User: The target, a VOC family protein from Chitinophagaceae, is MKKLLVAAAFFLLAFLPPARAQKKPRINHIALSVAQLERSRVFYQEVIGLDTIPEPFHDGRHVWFAVGDAAHLHLIQNPPPIEIPSKNTHLCFSVADIKAFVATLQKRKIAFEDWPGKSGAITTRTDGIHQVYLKDPDGYWVEINDDYK

The starting minibinder is QKEEEIKEKIKNLVLEFMALIKNPSEEDKKYYLELGRRYYELMKKTGNYEKYMKQFIERLANYAQYPLLLSEEEEERRRRRRR

A model of the two together, with the target as the first chain:
Amino acid sequence: MKKLLVAAAFFLLAFLPPARAQKKPRINHIALSVAQLERSRVFYQEVIGLDTIPEPFHDGRHVWFAVGDAAHLHLIQNPPPIEIPSKNTHLCFSVADIKAFVATLQKRKIAFEDWPGKSGAITTRTDGIHQVYLKDPDGYWVEINDDYK
Amino acid sequence: QKEEEIKEKIKNLVLEFMALIKNPSEEDKKYYLELGRRYYELMKKTGNYEKYMKQFIERLANYAQYPLLLSEEEEERRRRRRR
């Protein structure tokens, strides 16, 4: 009788997997064109404190860094554009102890400023997060804050 | 003439800043001479010579602060040799 076949069809349809929703995208990496690869490597590794990771090109023009658990920063040796983005366009890294980070900048005599541009000052954001801003060797803006999670 | 004077000033600024840099590379020099040429073309295109000369000098000054950047370990090693 057709009732058993109809019931079997509904049963099979009930076991079809639901359509999978695509997960939200995540940042995979940011890439920067840098004029002098070694000088930029030293900045991001020794000043910012990132660790290098393997990269697949092996052509002397790439350095990759781990950023958190799942993202990278990629340095690519090329002439950067003549116009460097304003302070409103910047990378941001969080550190657990911004006072210790700032002390390192002071020891190395690296210029830094608050958001309005006051030399050697720290911004306290309205949510209590502290921020400083500095330029990398090409003049790209970098924020360091203490919103470490 | 004014144009040649500005080109010579740009060249001399690059050489002066490169002379302040420890272990400068020929690639550094070539890049900053080319950047100077690109700033000069922007000066000509816009007529804003003072503005873009200032920006070029600021780019050179920013660059110069990082050629002296060393790791803490390298700095400590150099301090020990000087003592």

Where do they meet?

Model: The binder's second and third helices cover a helical stretch of the target around Arg39 and Val42, plus loops around Ile82 and Pro137. All structures and binding changes here are computed, not measured. Each trial edits the binder and is compared with the reference, the best design so far.

User: The first trial puts lysine in place of Tyr31, which rests on target Ala35, Pro79 and Pro80, and aspartate in place of Leu69, which touches target Val42, Phe43 and Val47. Is predicted binding stronger or weaker?

Model: Weaker, with no reliable placement on the target. Both edits bring charge to nonpolar surfaces, so either could be responsible.

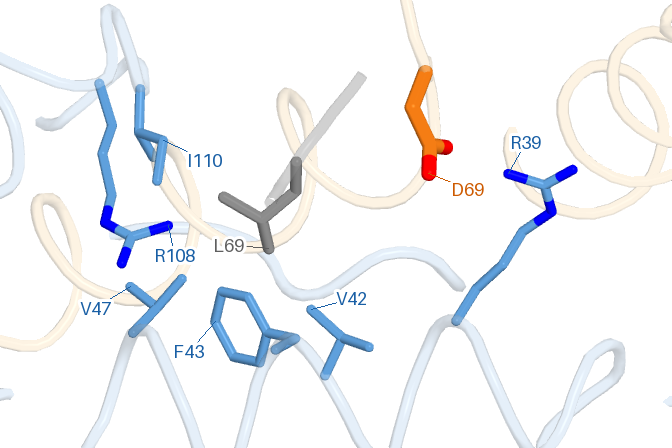
Aspartate in place of Leu69 near target Val42, Phe43 and Val47, overlaid on the reference pose, with the old side chain gray, the new one orange and target residues blue. Here and below, any dashes link polar atoms that lie close in one sampled model; the text goes by what most predictions agree on, which may be fewer bonds.

User: Take threonine in place of Tyr49 and tyrosine in place of Leu70. Neither old residue has a lasting target contact. Is this variant expected to bind worse?

Model: No, better, and it becomes the reference. Thr49 makes no lasting contact either, while Tyr70 lies against target Arg39 and Val42. The ring's added reach is a plausible cause, though the edits are not separated.

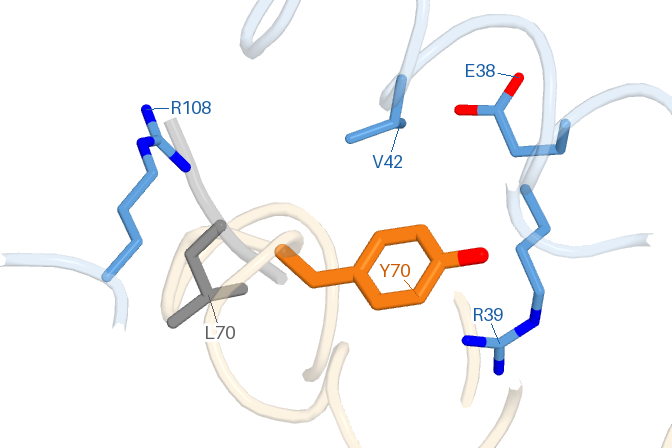
Tyrosine in place of Leu70, with target Glu38, Arg39 and Val42.

User: Asp28 hydrogen-bonds to target Gln36 and forms a salt bridge with target Arg39. Does asparagine in place of Asp28 make a weaker or stronger predicted partner?

Model: Much weaker, with no dependable pose. Asparagine is similar in size and can still hydrogen-bond, so the missing negative charge is the likely cause.

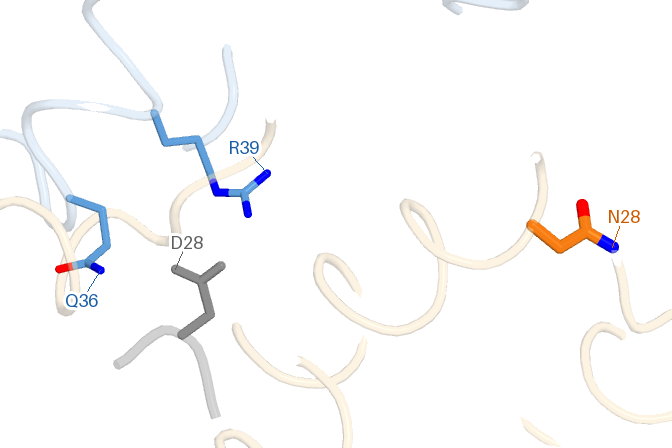
Asparagine in place of Asp28, overlaid on the reference pose near target Gln36 and Arg39.

User: Now tyrosine in place of that same Asp28, with tryptophan in place of Tyr66. Tyr66 nestles against target Phe43, Ile110, Asp136 and Pro137 and hydrogen-bonds to the backbone of target Lys135. Stronger or weaker in the prediction?

Model: Far weaker, and the binding position is uncertain. Losing Asp28's charge could suffice, so this says little about tryptophan at 66.

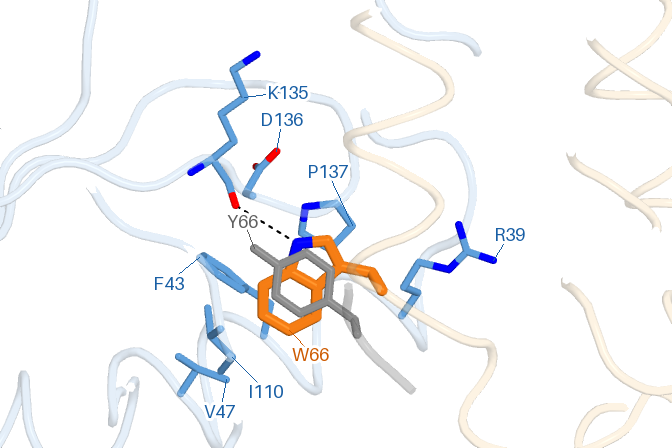
Tryptophan in place of Tyr66, with target Phe43, Ile110 and Pro137.

User: Arg38 leans on target Ile82. Is threonine in place of Arg38 predicted to bind worse?

Model: Yes, worse. Thr38 only grazes Ile82. Binder Glu27 picks up target Gln36, but binder Tyr39 leaves Ile82, and binder Arg59 loses a backbone hydrogen bond to target Asp138. Threonine is probably too short to cover this loop as arginine does.

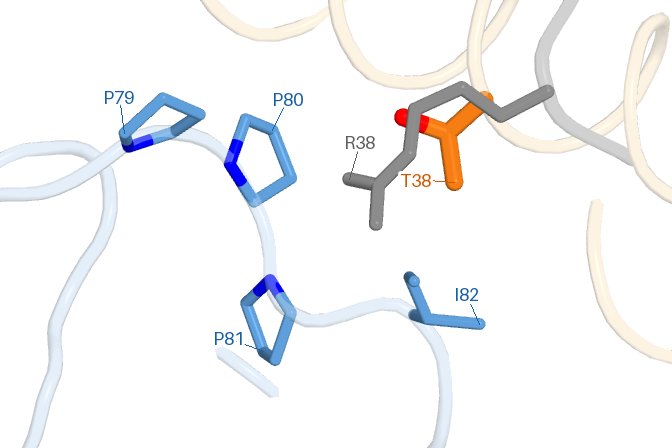
Threonine in place of Arg38, with target Pro80, Pro81 and Ile82.

User: Arg59 hydrogen-bonds to the backbone of target Ile82 and Asp138 and touches target Ile84. Is the variant with methionine in place of Arg59 a weaker or stronger partner?

Model: Much weaker, the prediction suggests, with no convincing pose. Methionine is long but cannot donate side-chain hydrogen bonds, so it presumably fails to link the two target loops.

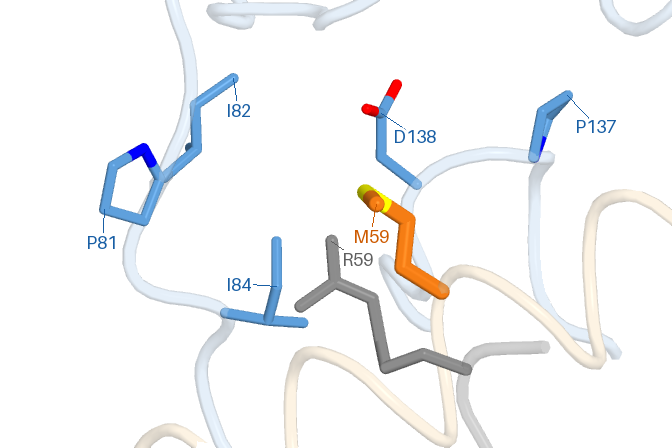
Methionine in place of Arg59, with target Ile82, Ile84 and Asp138.

User: What about tryptophan in place of Asp28, the partner of target Gln36 and Arg39? Stronger or weaker?

Model: Far weaker by prediction, without a trustworthy placement. Asparagine, tyrosine and tryptophan all lack the negative charge, which points to the salt bridge as their shared loss.

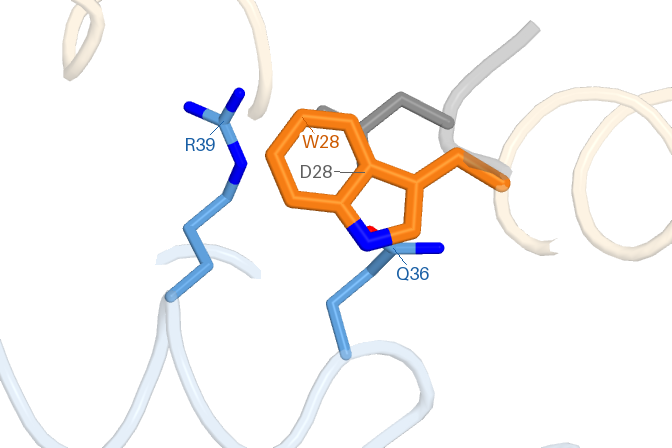
Tryptophan in place of Asp28, with target Gln36 and Arg39.

User: Consider arginine in place of Tyr31, which now touches target Ala35 and Pro80, and glutamine in place of Arg38, which contacts target Ile82. Is binding expected to be worse?

Model: Yes, much worse, and no clear pose emerges. Arginine may suit that nonpolar patch poorly, and glutamine may cover less of Ile82, but their effects cannot be told apart.

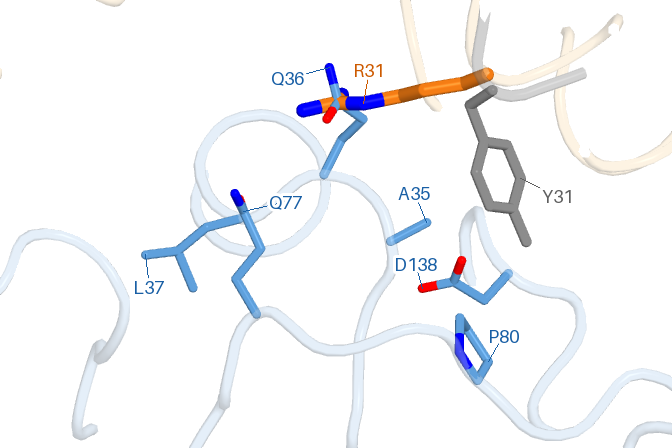
Arginine in place of Tyr31, overlaid on the reference pose near target Ala35, Gln36 and Pro80.

User: Leu42 touches target Ile82, while Asn62 touches target Lys135 and hydrogen-bonds to the backbone of target Asp136 and Pro137. With tryptophan in place of Leu42 and isoleucine in place of Asn62, is the predicted partner weaker or stronger?

Model: Far weaker, with its placement unresolved. Isoleucine's side chain cannot make those hydrogen bonds, and tryptophan may crowd Ile82. Either might explain it.

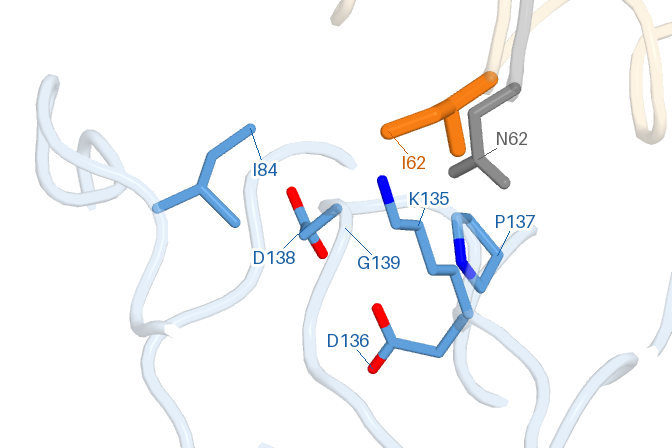
Isoleucine in place of Asn62, with target Lys135, Asp136 and Pro137.

User: Next is serine in place of Lys2, which has no regular target contact, and valine in place of Tyr63, which lies along target Arg39 and hydrogen-bonds to it. Which word fits the modelled binding, stronger or weaker?

Model: Weaker, by a wide margin, with no reliable pose. Valine lacks tyrosine's reach and hydroxyl, making it the likelier cause, though serine is not ruled out.

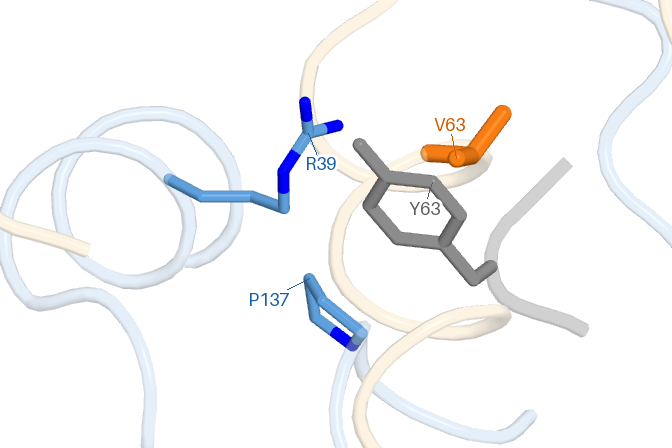
Valine in place of Tyr63, overlaid on the reference pose near target Arg39 and Pro137.

User: Tyr52 contacts target Glu83, and Leu69 contacts target Val47. Will glutamine in place of Tyr52, with methionine in place of Leu69, bind worse?

Model: Yes, it is predicted to be far worse, and its position is uncertain. Methionine stays nonpolar, and these modest contacts do not explain so large a drop.

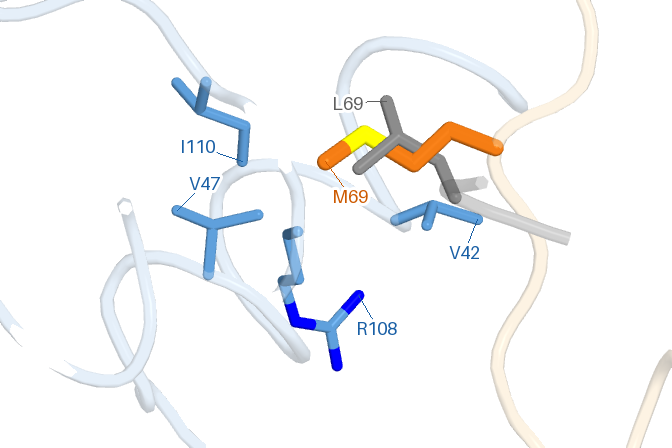
Methionine in place of Leu69, with target Val42, Val47 and Arg108.

User: Pro67 has no persistent target contact in the reference. Does alanine in place of Pro67 give a weaker or stronger partner?

Model: Stronger, the prediction indicates, so this becomes the reference. Ala67 has no persistent contact either. Binder Lys51 gains a salt bridge and Tyr52 a hydrogen bond, both with target Glu83, while binder Glu73 nears the like-charged target Glu46. Binder Asn62 loses contact with target Lys135, and Tyr63 with target Arg39. Alanine restores a backbone hydrogen-bond donor, which may let the third helix settle differently.

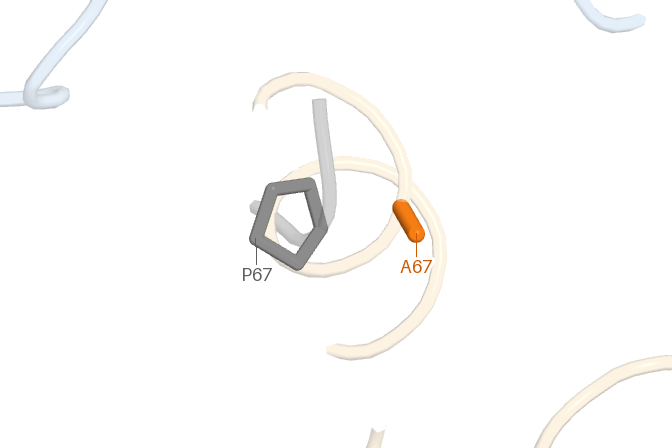
Alanine in place of Pro67, with no target residue close enough to draw.

User: Then comes phenylalanine in place of Tyr31, currently touching target Ala35, and isoleucine in place of Glu73, which sits against target Glu46. Is predicted binding stronger or weaker?

Model: Much stronger, and both edits enter the reference. Phe31 meets target Ala35, Gln36 and Pro80, and Ile73 meets target Val42, Glu46 and Arg108. Binder Leu35, Arg59 and Tyr63 gain contacts with target Pro80, Pro81 and Pro137 respectively, while contacts with target Glu83 fall away. Relieved charge repulsion and better nonpolar packing probably help, but neither edit can take sole credit.

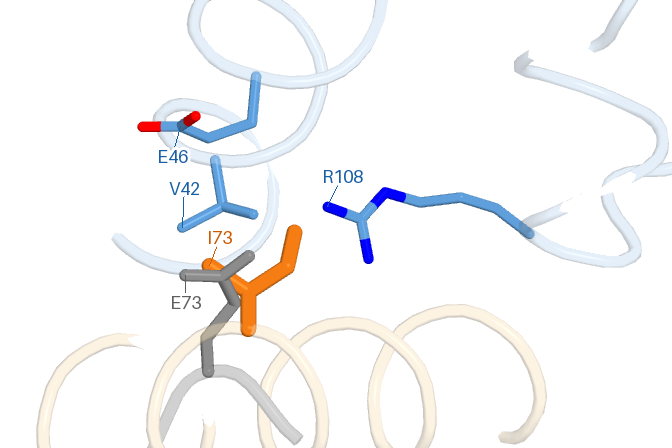
Isoleucine in place of Glu73, with target Val42, Glu46 and Arg108.

User: Tyr70 covers target Glu38, Arg39 and Val42. Arg77 forms a salt bridge with target Glu46, near the like-charged target Arg41. Is glutamate in place of Tyr70, with tryptophan in place of Arg77, expected to bind worse?

Model: Yes, worse. Glu70 forms a salt bridge with Arg39 but leaves Glu38 and Val42, and Trp77 finds no lasting contact. Binder Glu58 gains a salt bridge with target Lys135, while binder Arg59 and Tyr63 lose hydrogen bonds to target Asp138. The new charge pairs apparently do not repay the losses from the two edits.

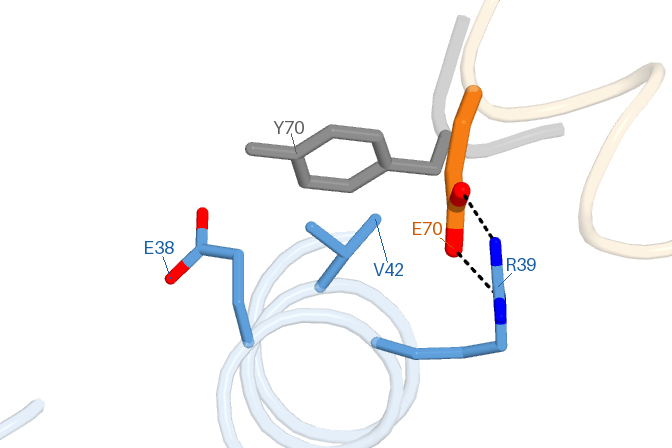
Glutamate in place of Tyr70, with target Glu38, Arg39 and Val42.

User: And lysine in place of Tyr70 alone, on that same patch? A weaker or stronger partner?

Model: Far weaker, as modelled. Lys70 forms a salt bridge with target Glu38 but gives up Arg39 and Val42, and binder Tyr63 comes away from target Pro137 and Asp138. With either charge faring poorly, the ring's broad coverage seems to matter more than a salt bridge.

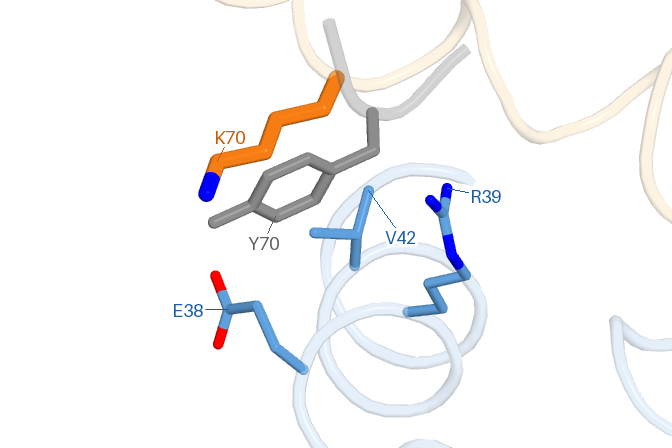
Lysine in place of Tyr70, with target Glu38, Arg39 and Val42.

User: Glu74 makes no consistent target contact. With glutamine in place of Glu74, is predicted binding stronger or weaker?

Model: Neither; about equal, so the reference stays. Gln74 makes none either, so charge here probably matters little.

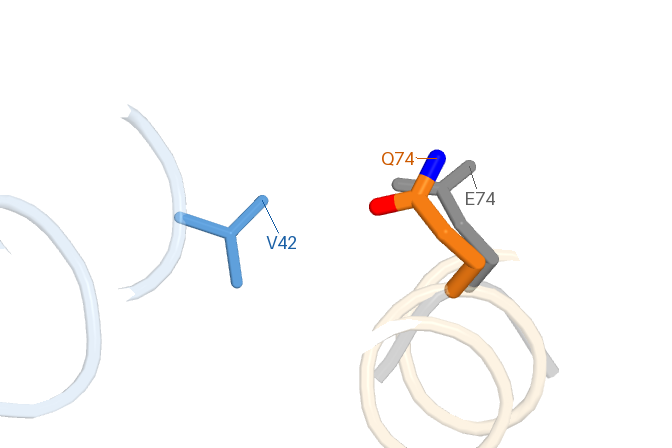
Glutamine in place of Glu74, with target Val42.

User: Which design comes out best?

Model: The one carrying Phe31, Thr49, Ala67, Tyr70 and Ile73. It is predicted to bind far better than the start, with a confidently modelled interface.

Its sequence is QKEEEIKEKIKNLVLEFMALIKNPSEEDKKFYLELGRRYYELMKKTGNTEKYMKQFIERLANYAQYALLYSEIEEERRRRRRR

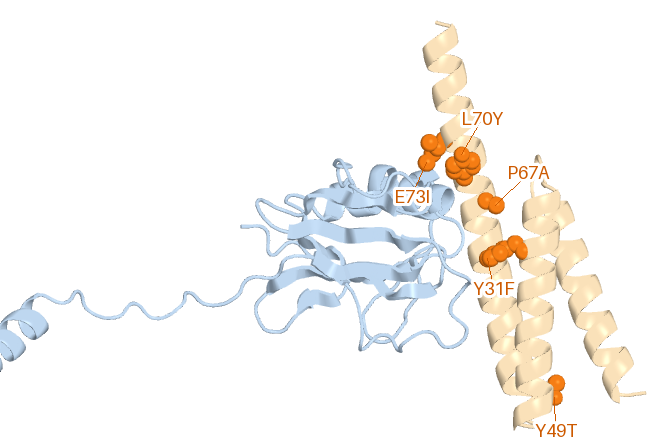
The final complex, target pale blue and binder pale orange, with side chains that differ from the start as orange spheres.

User: What does this target want from a binder?

Model: The predictions favor a negative charge at binder position 28 facing target Arg39, arginine at 59 bonding to both loop backbones, a long side chain at 38 over target Ile82, and an aromatic ring at 70 across target Glu38, Arg39 and Val42. They also prefer alanine to proline at 67.

Paired edits give less certain support to binder Phe31 by target Pro80, Ile73 by target Val42 and Glu46, and Asn62 and Tyr63 by target Pro137. Binder Tyr66 also sits against target Phe43 and Pro137, though its importance is never isolated.

The predictions argue against neutralizing Asp28, removing Arg59's hydrogen-bond donors, shortening Arg38 or trading Tyr70 for a charge. More tentatively, they discourage charges at 31 and 69, and an acid at 73 beside target Glu46.